# Side-chain changes in a nanobody against a DUF309 protein

The target is a DUF309 domain-containing protein from Verrucomicrobiota.

Target sequence: MSKKDHKVAALMEGIEAGEHDPHLVGYLRCFNSQKFYEAHDVLEALWLKDRTGPDGDFFKGMIQFAGAFVHLQKSRNRPAKVLFLRCTTYLSKYPSKFYALDVAGIIKLAKYNASFLEEFEGEGEMLLKNIPELNLNENYTAHKLAD

Starting nanobody, numbered sequentially along its chain: QVQLVESGGGLVQPGGSLRLSCAASGFTLDDDNLFFIGWFRQAPGQGLEAVAAIWPMIGELYYADSVKGRFTISRDNSKNTLYLQMNSLRAEDTAVYYCAAVLDDPSDQSAYERYWGQGTLVTVSS

Structure prediction before any mutation:
Amino acid sequence: MSKKDHKVAALMEGIEAGEHDPHLVGYLRCFNSQKFYEAHDVLEALWLKDRTGPDGDFFKGMIQFAGAFVHLQKSRNRPAKVLFLRCTTYLSKYPSKFYALDVAGIIKLAKYNASFLEEFEGEGEMLLKNIPELNLNENYTAHKLAD
Amino acid sequence: QVQLVESGGGLVQPGGSLRLSCAASGFTLDDDNLFFIGWFRQAPGQGLEAVAAIWPMIGELYYADSVKGRFTISRDNSKNTLYLQMNSLRAEDTAVYYCAAVLDDPSDQSAYERYWGQGTLVTVSS
């Protein structure tokens, strides 16, 4: 077991995922705590097990989304902009609501951050002050069962 | 179709005041797809400079250091109009002032579009 596997297992300790994948819940917990490097690593562990599957590009896009914020935390604003735009090309392949997430909202936030960095490249740290939380919404999965 | 129309430019003495208006059409200033709206200026022989801006999702206003304390950006959603109040004007403020907006296109992962007004001239003569 690699050092990364032990780190990911520790980051996922105590997760109560219910019907969701524990790696996705772990990603969101880390992301919402602004532990973006950890969020990236947690979801990458899932992605590496299934990167050629139909959802591989979804996980890749989400990993890049967290990676863009890692770059912002390190004041690397041009690479952050690149990853914000790149992740939208992967995420746009999927429904607007996917894995109980508002994927359209995530794409919108990524485009917003990229446009901000295009206009105000030197002000990238402002984007770290106002990051919306990413939350699972069980109502997205319930819509399939109406009649 | 998106349009931005500036007005309120003119000739003013140093120390004077002007209010610029930018009437928007084709979208509303409280539209969830509005990423950015603000003012840029270009003095003769100079590059384009951001003056003041609203980034609605951040909830903060931007001002260039050269205008802080003198200029105020505001919007009136009922009139769908952006304003720039310019006080204590200086010769260095002489420029063409442009209104600009960036709007999301939710149907395209690469699309957000920048729109420009035609500009309004402000001349501060000493």

All structures and binding outcomes here are computed predictions, with no measurements behind them.

## Binder loops along the target's helix

Problem 1. Would arginine in place of the binder's Phe35 help or hurt the predicted interaction?

Solution. It hurts badly, so the starting design remains the template, meaning the best design so far. In CDR1, Phe35 rests against target Lys108, Lys111 and Tyr112, whereas the arginine variant has no reliable modelled placement. A positive charge probably sits poorly beside those lysines.

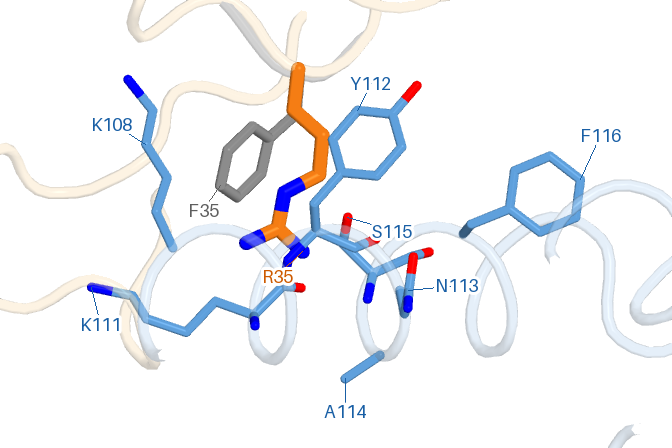
Arginine (orange) in place of binder Phe35 (gray), overlaid on the template's pose, with target residues including Lys108, Lys111 and Tyr112 in blue. In every panel, a dashed line is a polar contact in that particular model; the text follows the consensus of the predictions, so the two can differ.

Problem 2. With alanine in place of Arg114, is the binder expected to bind less well than the template?

Solution. Yes, far less well. Arg114, in CDR3, forms salt bridges with target Glu118 and Glu119. Alanine has neither the charge nor the reach for them, which may be why no dependable complex emerges.

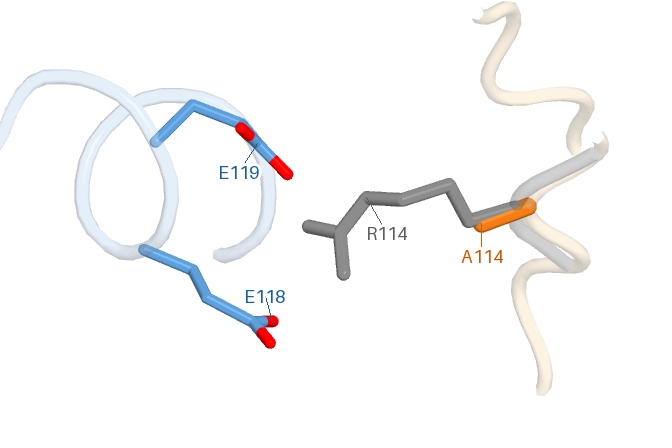
Alanine in place of binder Arg114, overlaid on the template's pose near target Glu118 and Glu119.

Problem 3. What would you anticipate from glutamine in place of the binder's Arg114?

Solution. A steep decline in predicted binding, again without a trustworthy pose. Glutamine can donate hydrogen bonds but is neutral and shorter than arginine. Polarity alone appears insufficient opposite target Glu118 and Glu119.

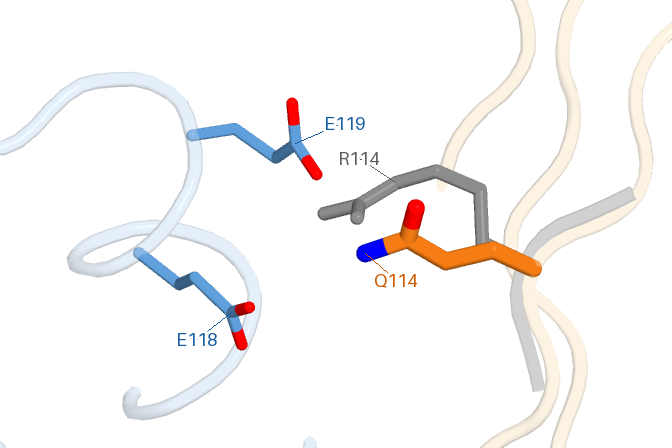
Glutamine in place of binder Arg114, overlaid on the template's pose near target Glu118 and Glu119.

Problem 4. Explain briefly how valine in place of the binder's Ile58 changes modelled binding.

Solution. It erodes binding severely. In CDR2, Ile58 lies against target Tyr112, Phe116 and Asn130, and its backbone hydrogen-bonds to that tyrosine and asparagine. The variant cannot be placed with confidence. Valine is a carbon shorter, so it may fail to reach across this patch.

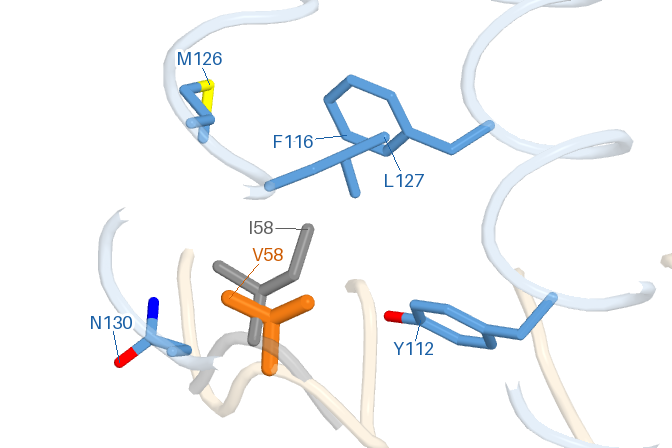
Valine in place of binder Ile58, overlaid on the template's pose near target Tyr112, Phe116 and Asn130.

Problem 5. Is proline in place of the binder's Trp55 bad news for predicted binding?

Solution. It is neither good nor bad, and the template stays. Trp55, in CDR2, spreads over target Tyr112, Ser115, Phe116, Glu119 and Phe120. Proline makes only a backbone hydrogen bond to target Tyr112, while binder Phe36 gains contact with target Ser115. The large ring seems to contribute less than its footprint suggests.

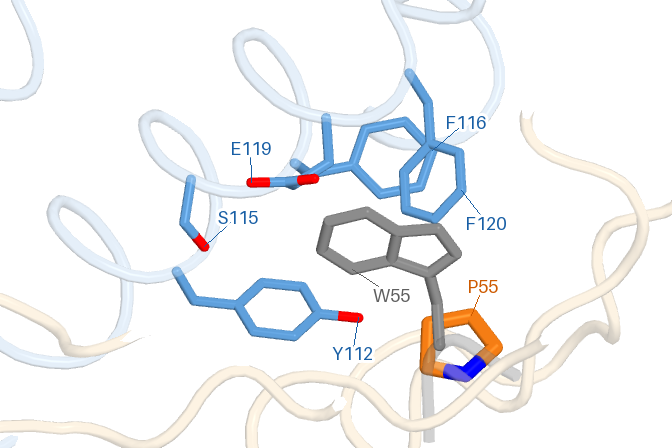
Proline in place of binder Trp55, with target Tyr112, Ser115, Phe116, Glu119 and Phe120.

Problem 6. A colleague expects lysine in place of the binder's Arg114 to weaken binding relative to the template. Does the prediction agree?

Solution. Yes, by a wide margin. Lysine preserves the positive charge, yet yields no credible pose. Arginine's longer side chain and broad guanidinium group probably span target Glu118 and Glu119 in a way that lysine's amine cannot.

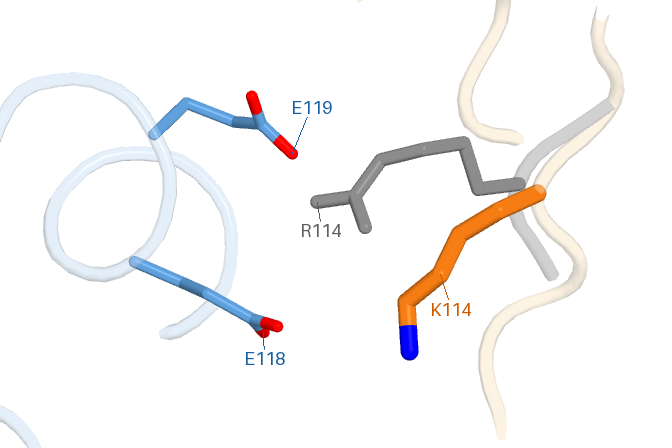
Lysine in place of binder Arg114, overlaid on the template's pose near target Glu118 and Glu119.

Problem 7. Would isoleucine in place of the binder's Phe35 help or hurt computed binding?

Solution. It hurts greatly, and the binder's placement becomes uncertain. Isoleucine is hydrophobic but lacks the flat ring that meets target Lys108, Lys111 and Tyr112. Together with the arginine trial, this suggests that the site favors an uncharged aromatic side chain.

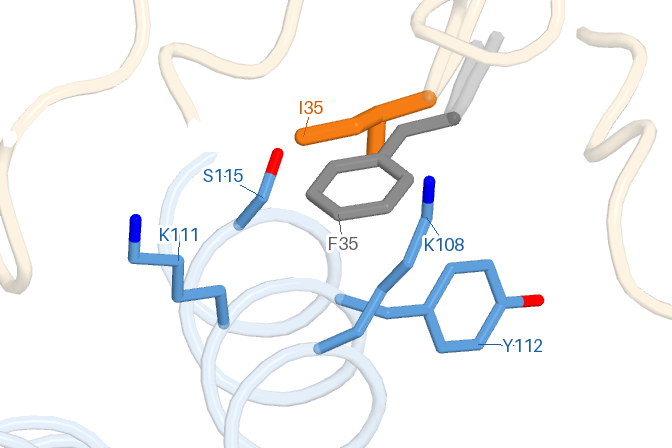
Isoleucine in place of binder Phe35, with target Lys108, Lys111, Tyr112 and Ser115.

## The target's Phe120 and the binder's CDR3

Problem 8. With valine in place of Ala53, is the binder predicted to bind less well than the template?

Solution. No, about as well, and alanine is retained. Either residue at this CDR2 position touches target Phe120. With valine, binder Phe36 gains target Glu119, binder Ala50 loses target Phe120, and binder Trp55 exchanges target Tyr112 and Glu119 for Met126. These shifts appear to cancel.

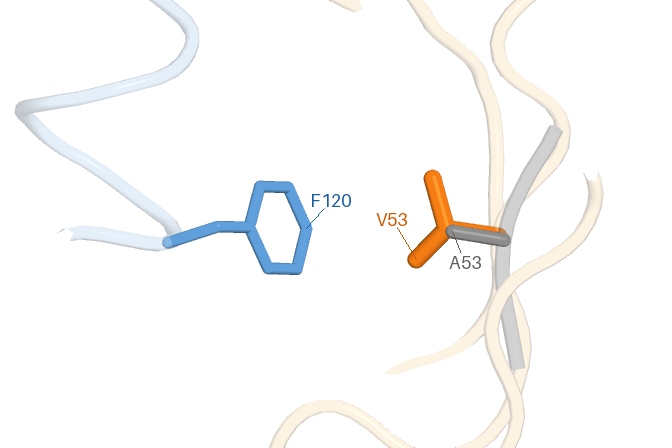
Valine in place of binder Ala53, with target Phe120.

Problem 9. If you try glycine in place of the binder's Gln109, what outcome do you anticipate?

Solution. An improvement in predicted binding, and this variant becomes the template. Gln109, in CDR3, leans on target Ser92, whereas glycine makes a backbone hydrogen bond to target Thr88. Glycine's conformational freedom plausibly lets the loop bring its main chain up to that helix.

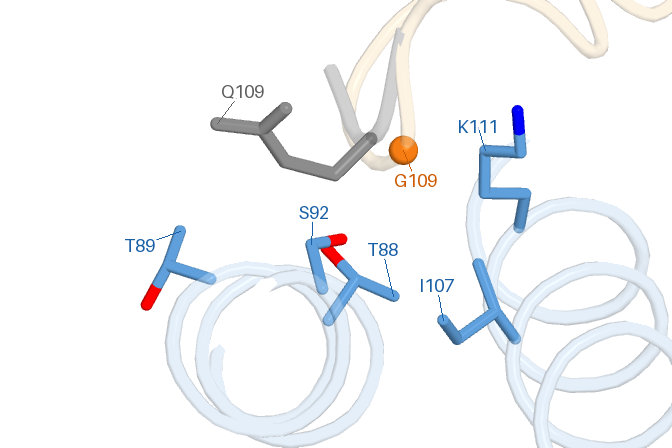
Glycine in place of binder Gln109, with target Thr88, Thr89 and Ser92.

Problem 10. How does isoleucine in place of the binder's Phe36 alter computed binding?

Solution. It boosts binding and joins Gly109 in the template. Phe36, in CDR1, touches target Phe120, and isoleucine touches Glu119 as well. Binder Trp55 trades its contacts with target Tyr112 and Ser115 for Glu123 and Met126, while the binder's own Tyr112 gains target Leu85. The smaller hydrophobic side chain may let its neighbours settle more favorably.

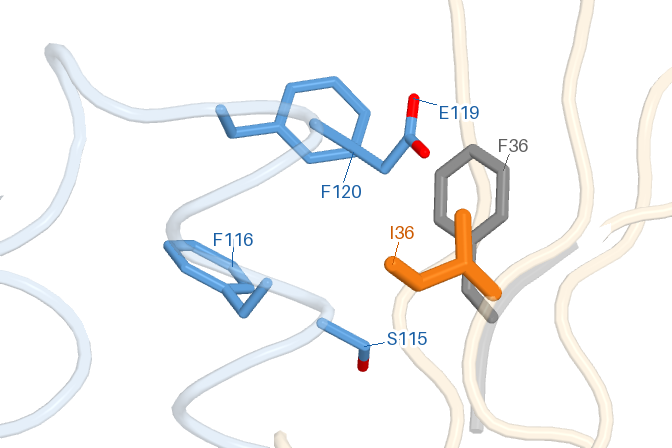
Isoleucine in place of binder Phe36, with target Ser115, Phe116, Glu119 and Phe120.

Problem 11. Would methionine in place of the binder's Ala111 be bad news for modelled binding?

Solution. Yes, very bad news, and the template keeps alanine. This CDR3 position retains its backbone hydrogen bond to target Lys111. Binder Tyr112 loses target Leu85, while binder Asn33 gains a hydrogen bond to target Lys108. Crowding within the loop is possible, but these contacts do not explain so large a drop.

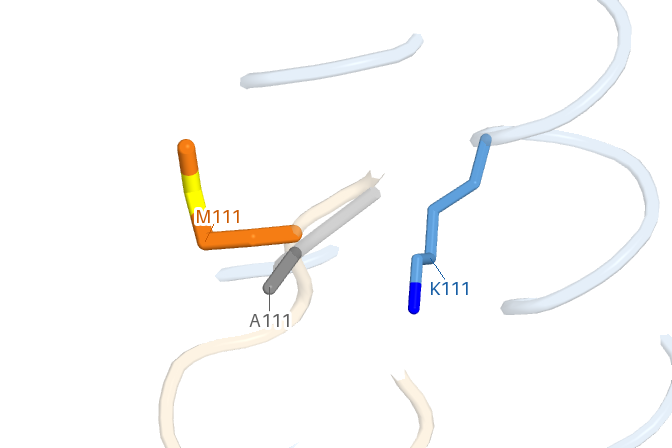
Methionine in place of binder Ala111, with target Lys111.

Problem 12. Is it true, as a colleague thinks, that phenylalanine in place of the binder's Tyr62 gives poorer predicted binding than the template?

Solution. No, binding is comparable, and tyrosine stays. Either ring at this CDR2 position lies against target Phe120 and Glu123, so the hydroxyl seems dispensable. Binder Ile58 loses contact with target Phe116 at no evident cost.

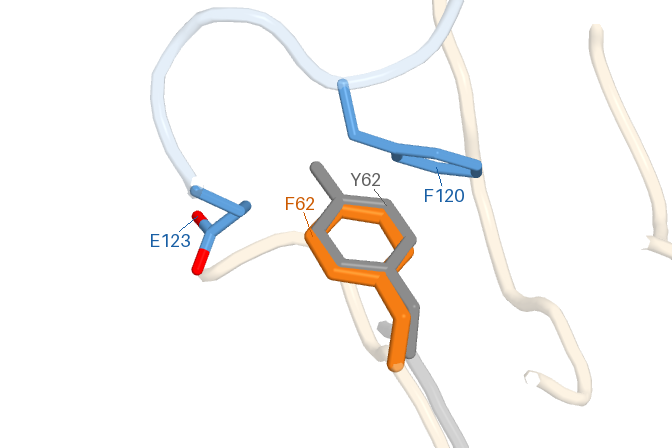
Phenylalanine in place of binder Tyr62, with target Phe120 and Glu123.

Problem 13. Would asparagine in place of the binder's Ser110 help or hurt the modelled interaction?

Solution. Neither, really, so the change is not kept. Ser110, in CDR3, only grazes target Thr88, Thr89, Ser92 and Lys111. Asparagine hydrogen-bonds to target Thr88 and the backbone of Thr89, but those bonds may merely repay the cost of taking its amide out of water.

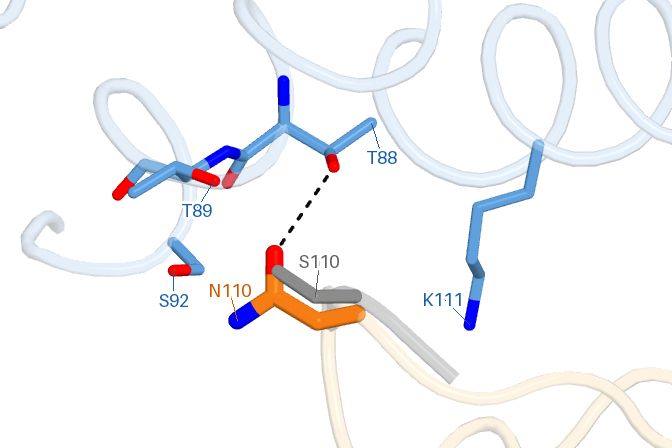
Asparagine in place of binder Ser110, with target Thr88, Thr89, Ser92 and Lys111.

## The end of the target's helix and the surface beyond

Problem 14. With arginine in place of Ala53, is the binder expected to bind less well than the template?

Solution. Yes, far less well. Alanine sits against target Phe120, and the arginine variant finds no convincing pose. Since valine is tolerated on an earlier template, the position probably accepts a small nonpolar group but cannot house a long, charged one.

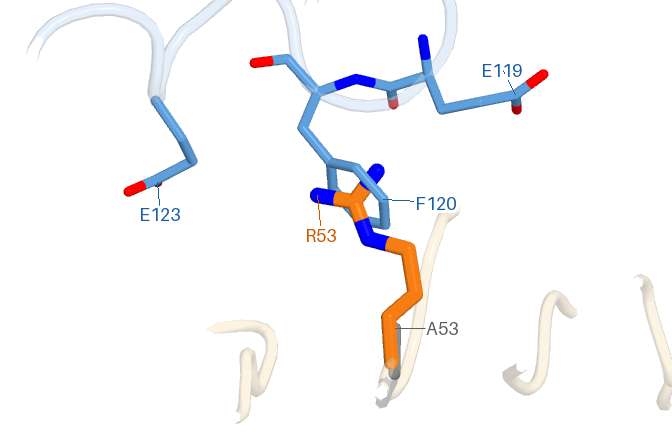
Arginine in place of binder Ala53, overlaid on the template's pose near target Glu119, Phe120 and Glu123.

Problem 15. What outcome would you anticipate for glutamine in place of the binder's Val102?

Solution. A sharp decline in computed binding, so valine stays. Val102, in CDR3, nestles against target Glu119, while the variant's pose is too uncertain to interpret. A longer, polar side chain may fit poorly in the space that compact valine fills.

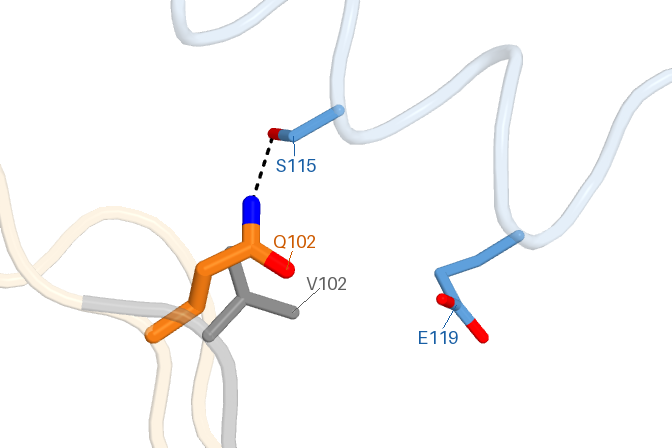
Glutamine in place of binder Val102, with target Ser115 and Glu119.

Problem 16. Explain briefly how tryptophan in place of the binder's Glu60 changes predicted binding.

Solution. It erodes binding heavily and is set aside. Glu60, in CDR2, touches target Met126, and tryptophan adds Phe116 and Glu123. However, binder Trp55 gives up target Glu123 and Met126 for Tyr112, and binder Ile36 gives up target Phe120 for Ser115. Binder Asn33 gains a hydrogen bond to target Lys108. The new ring may displace neighbours whose packing is worth more than its own.

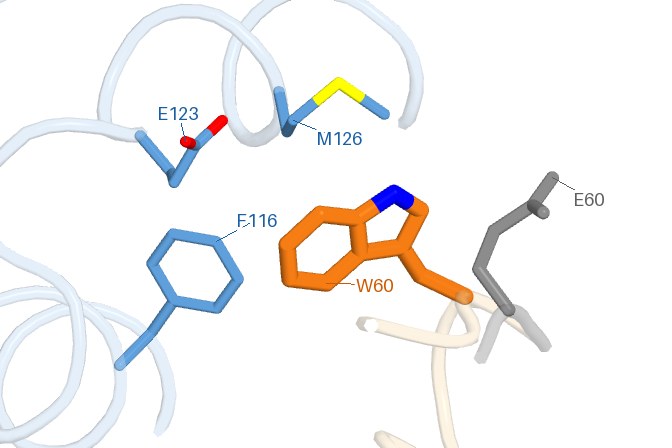
Tryptophan in place of binder Glu60, with target Phe116, Glu123 and Met126.

Problem 17. Is leucine in place of the binder's Trp55 bad news for computed binding?

Solution. No, it is good news, and Leu55 enters the template. Leucine keeps tryptophan's contacts with target Phe116 and Phe120 while releasing Glu123 and Met126. Binder Met57 gains target Lys108, and binder Ile58 exchanges target Phe116 for Asn130. As the proline trial suggests, the bulky ring seems unnecessary, and leucine may cover the phenylalanines while leaving CDR2 room to settle.

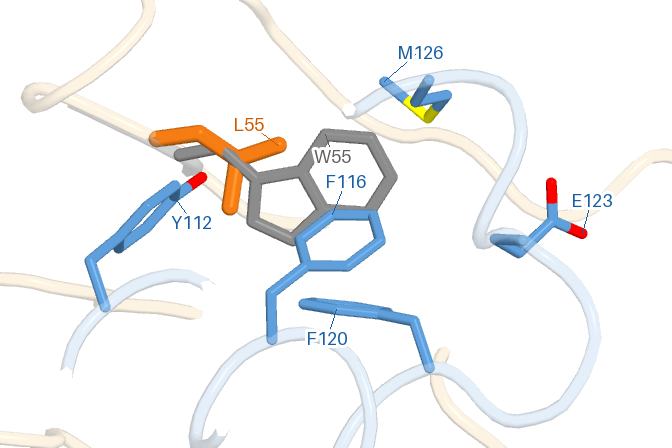
Leucine in place of binder Trp55, with target Phe116, Phe120, Glu123 and Met126.

Problem 18. A colleague thinks leucine in place of the binder's Ile58 weakens binding relative to the template. Does the prediction agree?

Solution. No, predicted binding is comparable, and isoleucine stays. Ile58 meets target Tyr112 and Asn130, whereas leucine meets target Tyr112, Phe116, Met126 and Leu127. Given valine's poor showing on an earlier template, side-chain size may matter more here than the position of the branch.

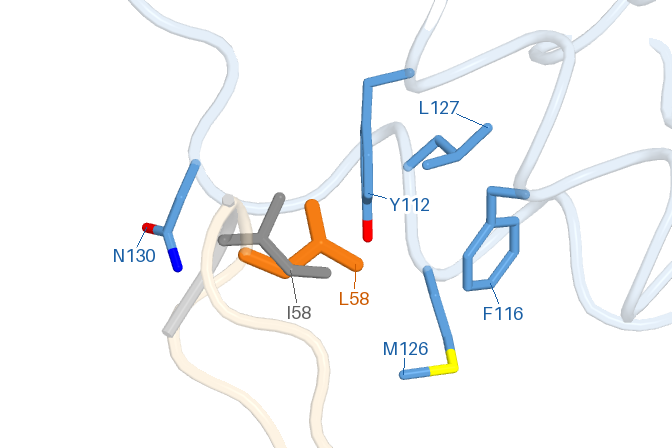
Leucine in place of binder Ile58, with target Tyr112, Phe116, Met126, Leu127 and Asn130.

## The whole interface

The best design of the series has isoleucine in place of Phe36, leucine in place of Trp55 and glycine in place of Gln109. It is predicted to bind far better than the starting design, and its interface is modelled with confidence.

Final sequence: QVQLVESGGGLVQPGGSLRLSCAASGFTLDDDNLFIIGWFRQAPGQGLEAVAAILPMIGELYYADSVKGRFTISRDNSKNTLYLQMNSLRAEDTAVYYCAAVLDDPSDGSAYERYWGQGTLVTVSS

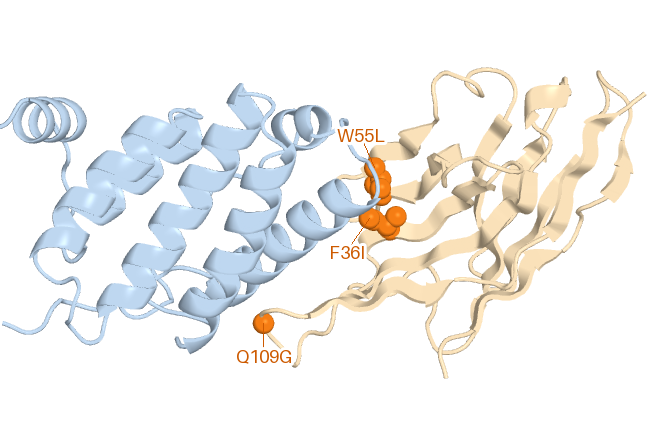
The final complex, with the target pale blue, the binder pale orange and the side chains that differ from the start as orange spheres.

Along the target's helix, the predictions favor an aromatic ring at binder position 35, against target Lys108, Lys111 and Tyr112, and arginine at binder position 114, opposite target Glu118 and Glu119. Neither hydrophobicity alone at the first nor positive charge alone at the second appears sufficient.

In CDR3, they favor compact residues: binder Val102, Gly109 and Ala111. This loop holds target Lys111 through backbone hydrogen bonds and a salt bridge from binder Asp104, a residue no trial varies.

Around target Phe116 and Phe120, they favor modest hydrophobic side chains on the binder: isoleucine at 36, alanine or valine at 53 and leucine at 55, beside tyrosine or phenylalanine at 62. Binder position 58, facing target Tyr112, takes isoleucine or leucine.

The predictions argue against arginine at binder positions 35 and 53, valine at 58, tryptophan at 60, glutamine at 102 and methionine at 111. Added contacts alone do not ensure better modelled binding, so a change is best judged together with its effect on its neighbours.